Researcher: Which surface does this minibinder cover on its target, a STAS domain-containing protein from Acidobacteriota?

The target sequence is: MGARADPAPDGRGGDHLPPRLDQDPHDPADGRSVTVETFELSIALRQGELAVLEVAGYINNEGGEAIAREAGTLLDAGCRTLLLDLHATRIINSIGISLLLEVLERTIEVKGTLAFCCLTPSIAKTFQIMGLAQYTRIFPDRASALAELAQVR

The starting binder is: SIEEEKKKLIKDVKELMEAIKKEYDEEKNPEIKKKYAEMLIEVPEIISIRLRRSFGPLAPNLAALDEEDIEEFIKEAEELLKKQ

A model of the two together, with the target as the first chain:
Amino acid sequence: MGARADPAPDGRGGDHLPPRLDQDPHDPADGRSVTVETFELSIALRQGELAVLEVAGYINNEGGEAIAREAGTLLDAGCRTLLLDLHATRIINSIGISLLLEVLERTIEVKGTLAFCCLTPSIAKTFQIMGLAQYTRIFPDRASALAELAQVR
Amino acid sequence: SIEEEKKKLIKDVKELMEAIKKEYDEEKNPEIKKKYAEMLIEVPEIISIRLRRSFGPLAPNLAALDEEDIEEFIKEAEELLKKQ
């Protein structure tokens, strides 16, 4: 019989959010204003055991959960060095910090390295206070980070 | 000592709040300025998390430190939020 009645068909067209283009580099105005309200996370580089995550926007509960989820997936797949490039992030809240501490703990569990680059002064000071700076590598920019991290075997 | 650690934490908190305020003052996007002001209000909770990691669930919260300079910066953060 038939039912068909699987509710999934009803919602599929909408659930599918056609390909967007939401991670599309052709949303340039959004790219330039990435320092404002929206949060975006992308893998900018995967090379051997290194992954570079480009973070844009507010690292709050939603942003921190996205980072923790992606970092966990990468670590489970064998990545051992995670570089978070924060050039488009200017603010973080207490929940976002707690989630980054969780990422650190997971990274330590697999004897990996967690690194950051392009921190604002306030975020860098927050990392110092919270102990993240003590257990991570912090670089002024992505190029200097890659010069050291991509050479590591 | 505990007193040296308390002084260092207070200094670090003052430097953090000053950095956030400078970034707030330099920011021209009003939505981002609002987020900097919210970050200032979050500083006590951020510090509470740090204290709990160091001393467990019995750690005092920041308000129990009763430090004049920290109270002044918290009041300033609240005023910045009212301007938004």
């Amino acid at each position: 019989m038939g039912a068909r009645a699987d509710p999934a068909p009803d919602g599929r067209g909408g659930d599918h959010l056609p390909p967007r283009l939401d991670q599309d580099p052709h949303d340039p105005a959004d790219g330039r204003s990435v320092t404002v309200e929206t949060f975006e996370l992308s893998i900018a580089l995967r090379q051997g055991e290194l992954a570079v995550l480009e973070v844009a926007g507010y690292i709050n509960n939603e942003g921190g959960e996205a980072i923790a989820r992606e970092a966990g997936t990468l670590l489970d797949a064998g990545c051992r060095t995670l570089l978070l490039d924060l050039h488009a992030t200017r603010i973080i809240n207490s929940i976002g910090i707690s989630l980054l501490l969780e990422v650190l703990e997971r990274t330590i569990e697999v004897k990996g390295t967690l690194a950051f680059c392009c921190l604002t002064p306030s975020i860098a000071k927050t990392f110092q206070i919270m102990g993240l700076a003590q257990y991570t590598r912090i670089f002024p920019d992505r190029a200097s980070a890659l010069a050291e991290l991509a050479q590591v075997r | 000592s505990i007193e040296e650690e308390k002084k260092k934490l207070i200094k670090d908190v003052k430097e953090l709040m000053e950095a956030i305020k400078k970034e707030y003052d330099e920011e021209k996007n009003p939505e981002i300025k609002k987020k900097y002001a919210e970050m200032l209000i979050e500083v006590p909770e951020i510090i509470s998390i740090r204290l709990r990691r160091s001393f467990g669930p019995l750690a005092p919260n920041l308000a129990a430190l009763d430090e004049e300079d920290i109270e002044e910066f918290i009041k300033e953060a609240e005023e910045l939020l009212k301007k938004q």

Modeller: It covers a largely helical face and the loops beside it. The binder's first helix lies along target S122, K125 and I129. Its second runs from target V36, R90 and I91, past S94 and I97, to M130 and L101. Every structure and outcome here is computed, and nothing is measured. Each step is compared with the template, meaning the best design so far, and the mutations are always in the binder.

Researcher: In which direction does E23->D push predicted binding?

Modeller: Downward. E23, in the first helix, rests against target S122 and hydrogen bonds to both its side chain and its backbone. Aspartate keeps those bonds and touches target P121, while binder L16 shifts from target S122 to T126 and binder I20 meets S122. The shorter side chain may pull the helix into a poorer fit, though the contacts show no obvious penalty. E23 stays.

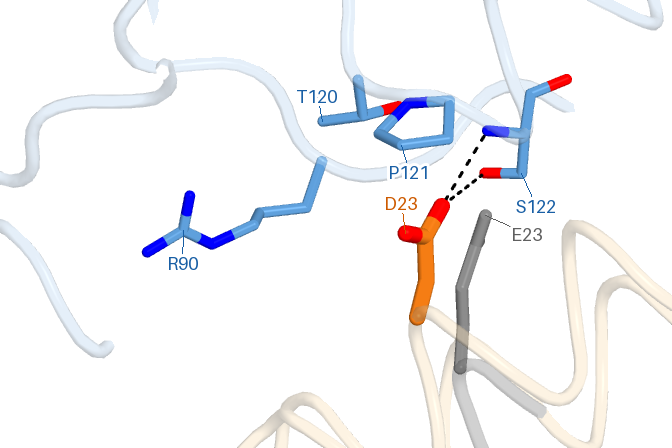
E23->D near target R90, T120, P121 and S122, with the old side chain in gray, the new one in orange and the target's residues in blue. In every panel, a dashed line is a polar contact in that particular model; the text goes by what most predictions agree on, which may be fewer bonds.

Researcher: Is binding preserved with D12->A and I32->M together?

Modeller: Yes, it is predicted to be essentially preserved. In the first helix, alanine gives up D12's salt bridge to target K125 but still touches I129. In the second, methionine keeps I32's contacts with target V36 and R90 and adds I91. Either both mutations matter little or they offset each other. Neither is kept.

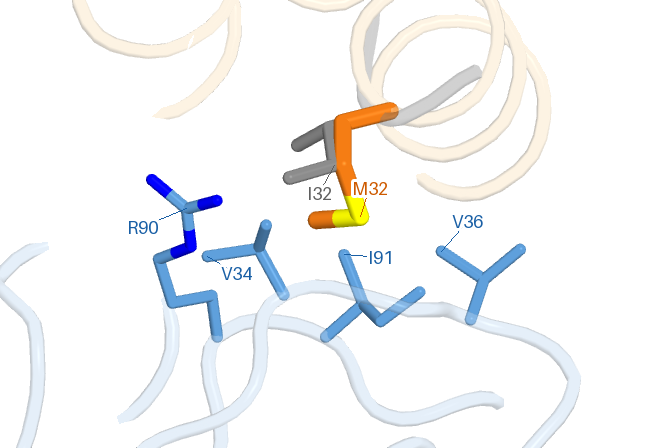
I32->M beside target V34, V36, R90 and I91, with the old binder overlaid on the new pose.

Researcher: Do A19->E and I32->V leave the target bound more firmly than the template does?

Modeller: No, about as firmly in the prediction. A19, in the first helix, touches target S122, and the longer glutamate reaches P121 too. Valine at binder position 32 only grazes target V36, R90 and I91. Contact grows at one site and thins at the other, and the template stands.

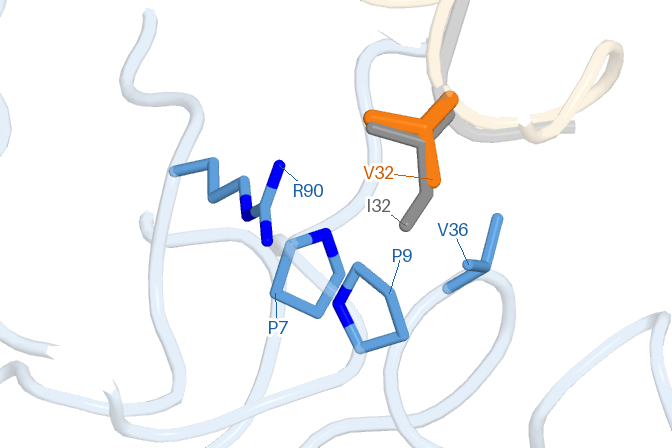
I32->V with target P7, P9, V36 and R90, the old binder overlaid on the new pose.

Researcher: How does Y36->W compare with the template?

Modeller: It is predicted to underperform by a wide margin. Y36, in the second helix, lies against target I91. With tryptophan, the binder has no reliable placement on the target, so there are no new contacts to interpret. The double ring may be too bulky for this spot. The mutation is dropped.

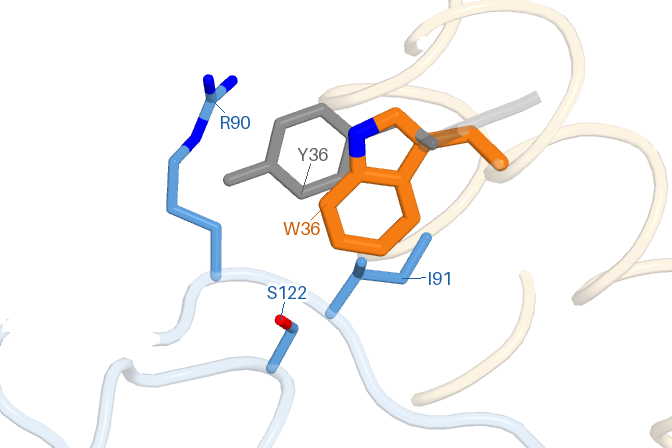
Y36->W with target R90, I91 and S122.

Researcher: Does L9->V damage the interface?

Modeller: No, predicted binding holds. L9, in the first helix, just brushes target I129, and the shorter valine makes no lasting contact. So marginal a touch probably contributes little. The template keeps L9.

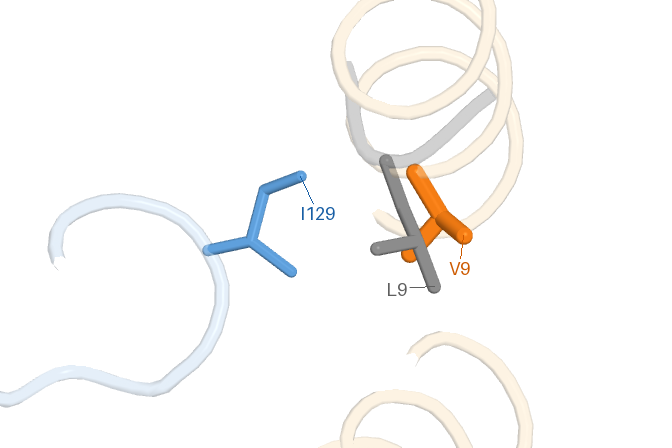
L9->V near target I129.

Researcher: Is binding worse or better with L16->A and I20->A?

Modeller: Much worse, by the prediction, and the binder's position becomes uncertain. Both residues are in the first helix, where L16 sits against target S122, K125 and I129 and I20 grazes S122. Alanines remove much of the nonpolar bulk on that face. L16's broader contact makes it the likelier cause, but the pair does not separate the two, and support for the binder's own fold could also be lost. Both original residues stay.

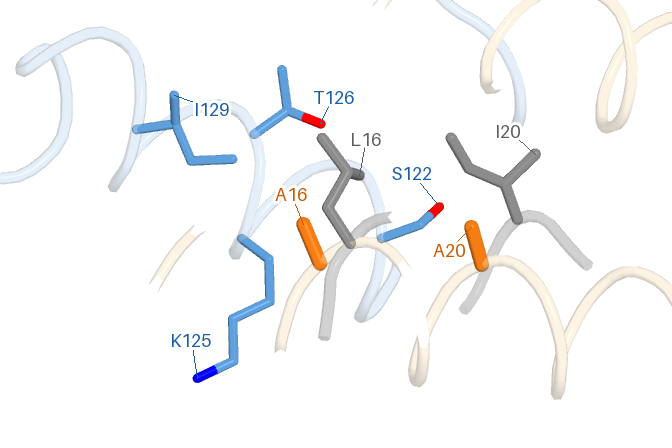
L16->A and I20->A with target S122, K125, T126 and I129.

Researcher: Which way does R50->L move binding?

Modeller: The prediction goes down. R50, in the second helix, lies against target I129 and M130 and donates a hydrogen bond to the I129 backbone. Leucine cannot make that bond and keeps only the contact with I129. Binder E42 also loses its hydrogen bond to target S94, and binder I46 loses touch with M130. Leucine appears to retain bulk without arginine's polar anchor, unsettling the helix. It is not kept.

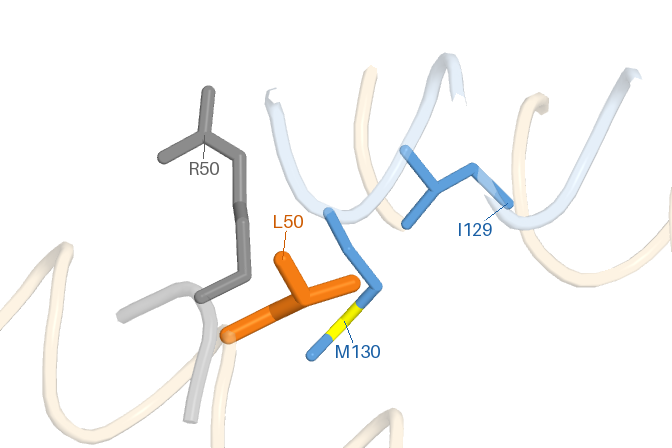
R50->L beside target I129 and M130.

Researcher: Does binding survive I32->T?

Modeller: Yes, it is expected to be about the same. The smaller, more polar threonine gives up I32's contacts with target V36 and R90, and binder E27, in the nearby loop, loses its salt bridge to R90. This edge of the interface seems to carry little weight. The template is unchanged.

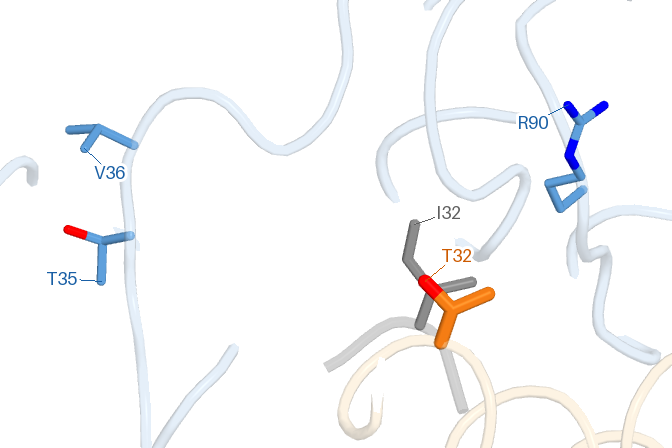
I32->T near target T35, V36 and R90.

Researcher: Is the target held more firmly with A19->I and Y36->L?

Modeller: Yes, more firmly in the model. Where alanine touches only target S122, isoleucine reaches P121, S122 and K125, plausibly covering the proline ring and the nonpolar stem of the lysine. Leucine at binder position 36 keeps the contact with target I91, so an aromatic ring is not required there. Either mutation or both could supply the gain, and both enter the template.

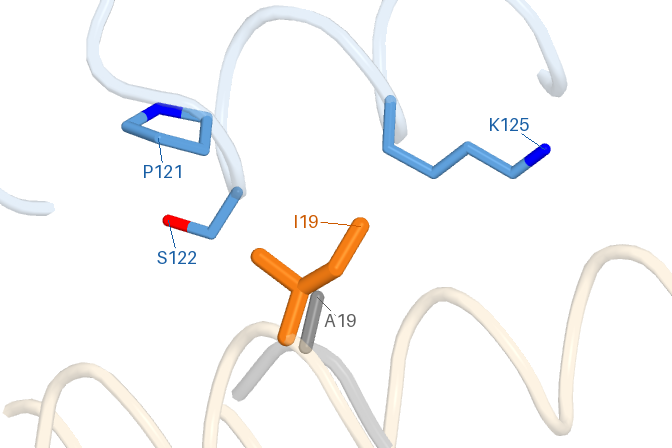
A19->I against target P121, S122 and K125.

Researcher: How does L58->F measure up to this new template?

Modeller: It probably matches it in predicted binding. Binder position 58 is in a loop after the second helix, and neither leucine nor phenylalanine keeps in contact with the target. Binder M39 loses a contact it has in this template with target S122, at no evident cost. L58 stays.

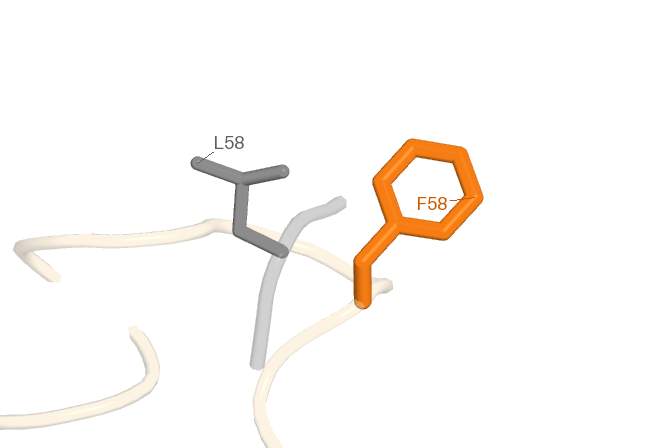
L58->F, with the old binder overlaid on the new pose and no target residue near enough to draw.

Researcher: Does I32->V on its own harm the interface?

Modeller: No, binding is expected to hold. Valine, one carbon smaller, still touches target R90 but lets go of V36. Together with the methionine and threonine variants, this suggests a tolerant position. The template keeps isoleucine.

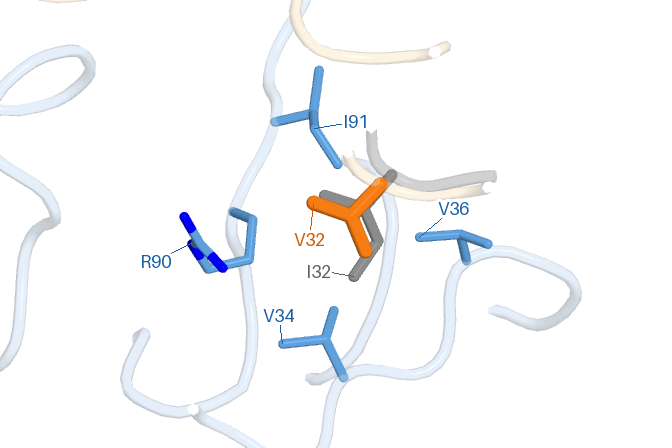
I32->V with target V34, V36, R90 and I91.

Researcher: Is binding worse or better with E45->L?

Modeller: Neither; the prediction is about level. E45, in the second helix, rests on target S94, which leucine only skims. Binder L58 meanwhile picks up a contact with target Y135. A small polar serine probably offers leucine little to bury, and the mutation is not kept.

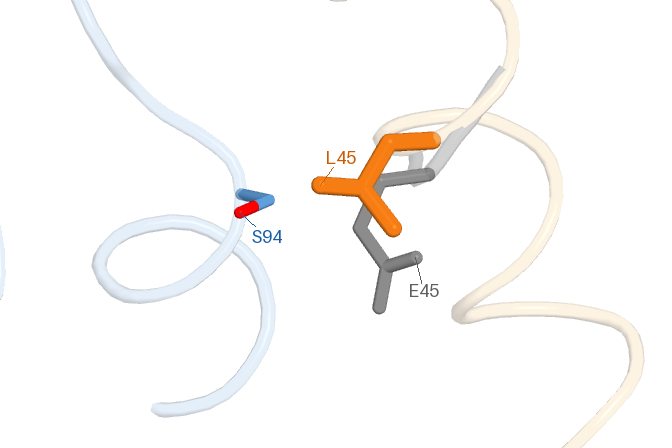
E45->L near target S94, with the old binder overlaid on the new pose.

Researcher: Where do R53->F and L58->F together send binding?

Modeller: Nowhere; predicted binding stays put. In this template R53, in the second helix, touches target L101 and forms a salt bridge with E105. Phenylalanine loses both interactions, and binder F58 again finds no stable partner. The contacts do not explain why those losses cost so little. Neither mutation is carried forward.

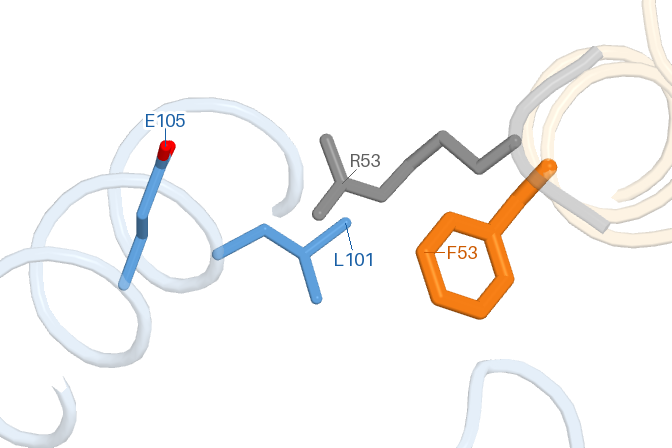
R53->F near target L101 and E105.

Researcher: Is binding preserved in the R50->G variant?

Modeller: It is predicted to be preserved and improved. Glycine gives up the hydrogen bond to the target I129 backbone and only brushes L101 and M130. Around it, binder I47 now meets target I129, and binder R53 hydrogen bonds to target S98. Binder E15, M39 and E42 lose their packing against target K125, S122 and N93, respectively.

Glycine usually destabilizes a helix, but here removing the side chain may let the helix settle against the target in a new way. That would fit the poorer result with leucine, which loses the same bond while still taking up room. G50 joins the template.

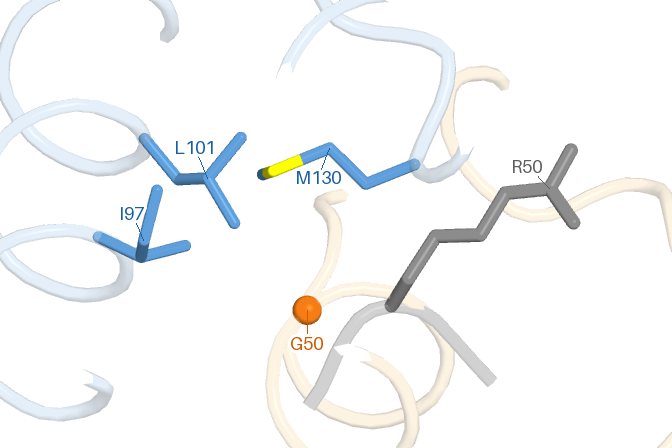
R50->G with target I97, L101 and M130, the old binder overlaid on the new pose.

Researcher: Does K28->R give a firmer hold on the target?

Modeller: No, the predicted hold is just as firm. Binder position 28 lies in the loop between the first two helices, and neither positively charged side chain makes a persistent contact with the target. K28 stays.

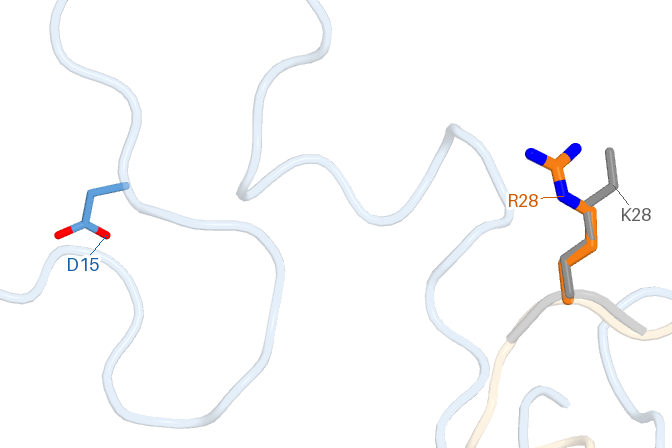
K28->R with target D15.

Researcher: How does R53->F alone compare with the current template?

Modeller: It is predicted to outperform it. Arginine's hydrogen bond to target S98 gives way to a ring lying against L101, L104 and E105, and those two leucines suit a nonpolar partner. Binder S54 gains hydrogen bonds to the target M130 backbone and, through its own backbone, to Y135. Binder E42 gains one to target S94.

The same phenylalanine finds no lasting contact in the earlier variant with R50 and F58. Since L58->F alone changes little, a reasonable inference is that G50 lets the ring reach this patch. F53 is kept.

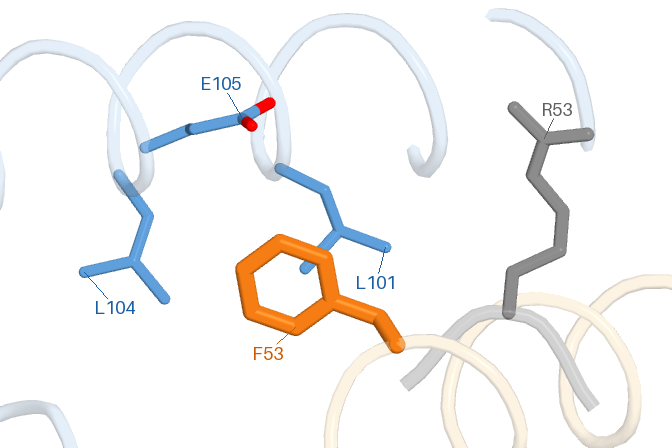
R53->F against target L101, L104 and E105, with the old binder overlaid on the new pose.

Researcher: Which design is best overall?

Modeller: The one carrying A19->I, Y36->L, R50->G and R53->F. It is predicted to bind far better than the starting binder, with a confidently modelled interface.

Its sequence is: SIEEEKKKLIKDVKELMEIIKKEYDEEKNPEIKKKLAEMLIEVPEIISIGLRFSFGPLAPNLAALDEEDIEEFIKEAEELLKKQ

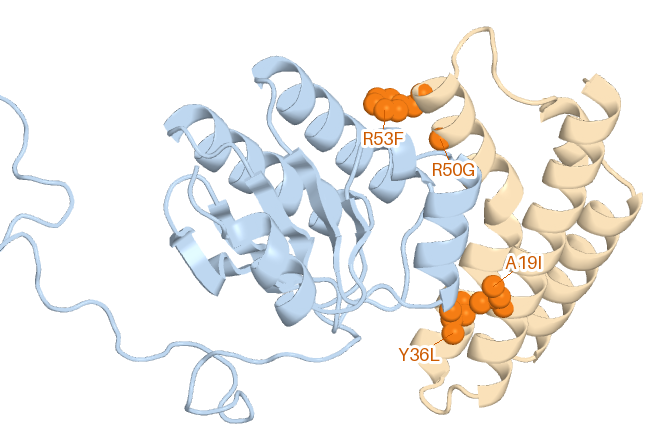
The whole final complex, with the target in pale blue, the binder in pale orange and the side chains that differ from the start as orange spheres.

Researcher: What does this target want from a binder?

Modeller: The predictions favor nonpolar coverage of the target's P121 to I129 stretch, supplied by binder L16 and I19, with I47 reaching across from the second helix. Beside these, binder position 23 does better with glutamate than aspartate against target S122. At target I91, leucine serves at binder position 36, though its benefit is seen only together with I19.

Further along, they favor glycine at binder position 50 and, with it, phenylalanine at 53 against target L101 and L104. In that arrangement binder L51, S54 and F55 cover target M130 and G131, and binder E42 hydrogen bonds to target S94, although those four are not tested by mutation.

The changes to avoid are tryptophan at binder position 36, leucine at 50, and trimming L16 and I20 to alanine together. Binder positions 9, 28, 32, 45 and 58 accept the substitutions tried with little predicted effect.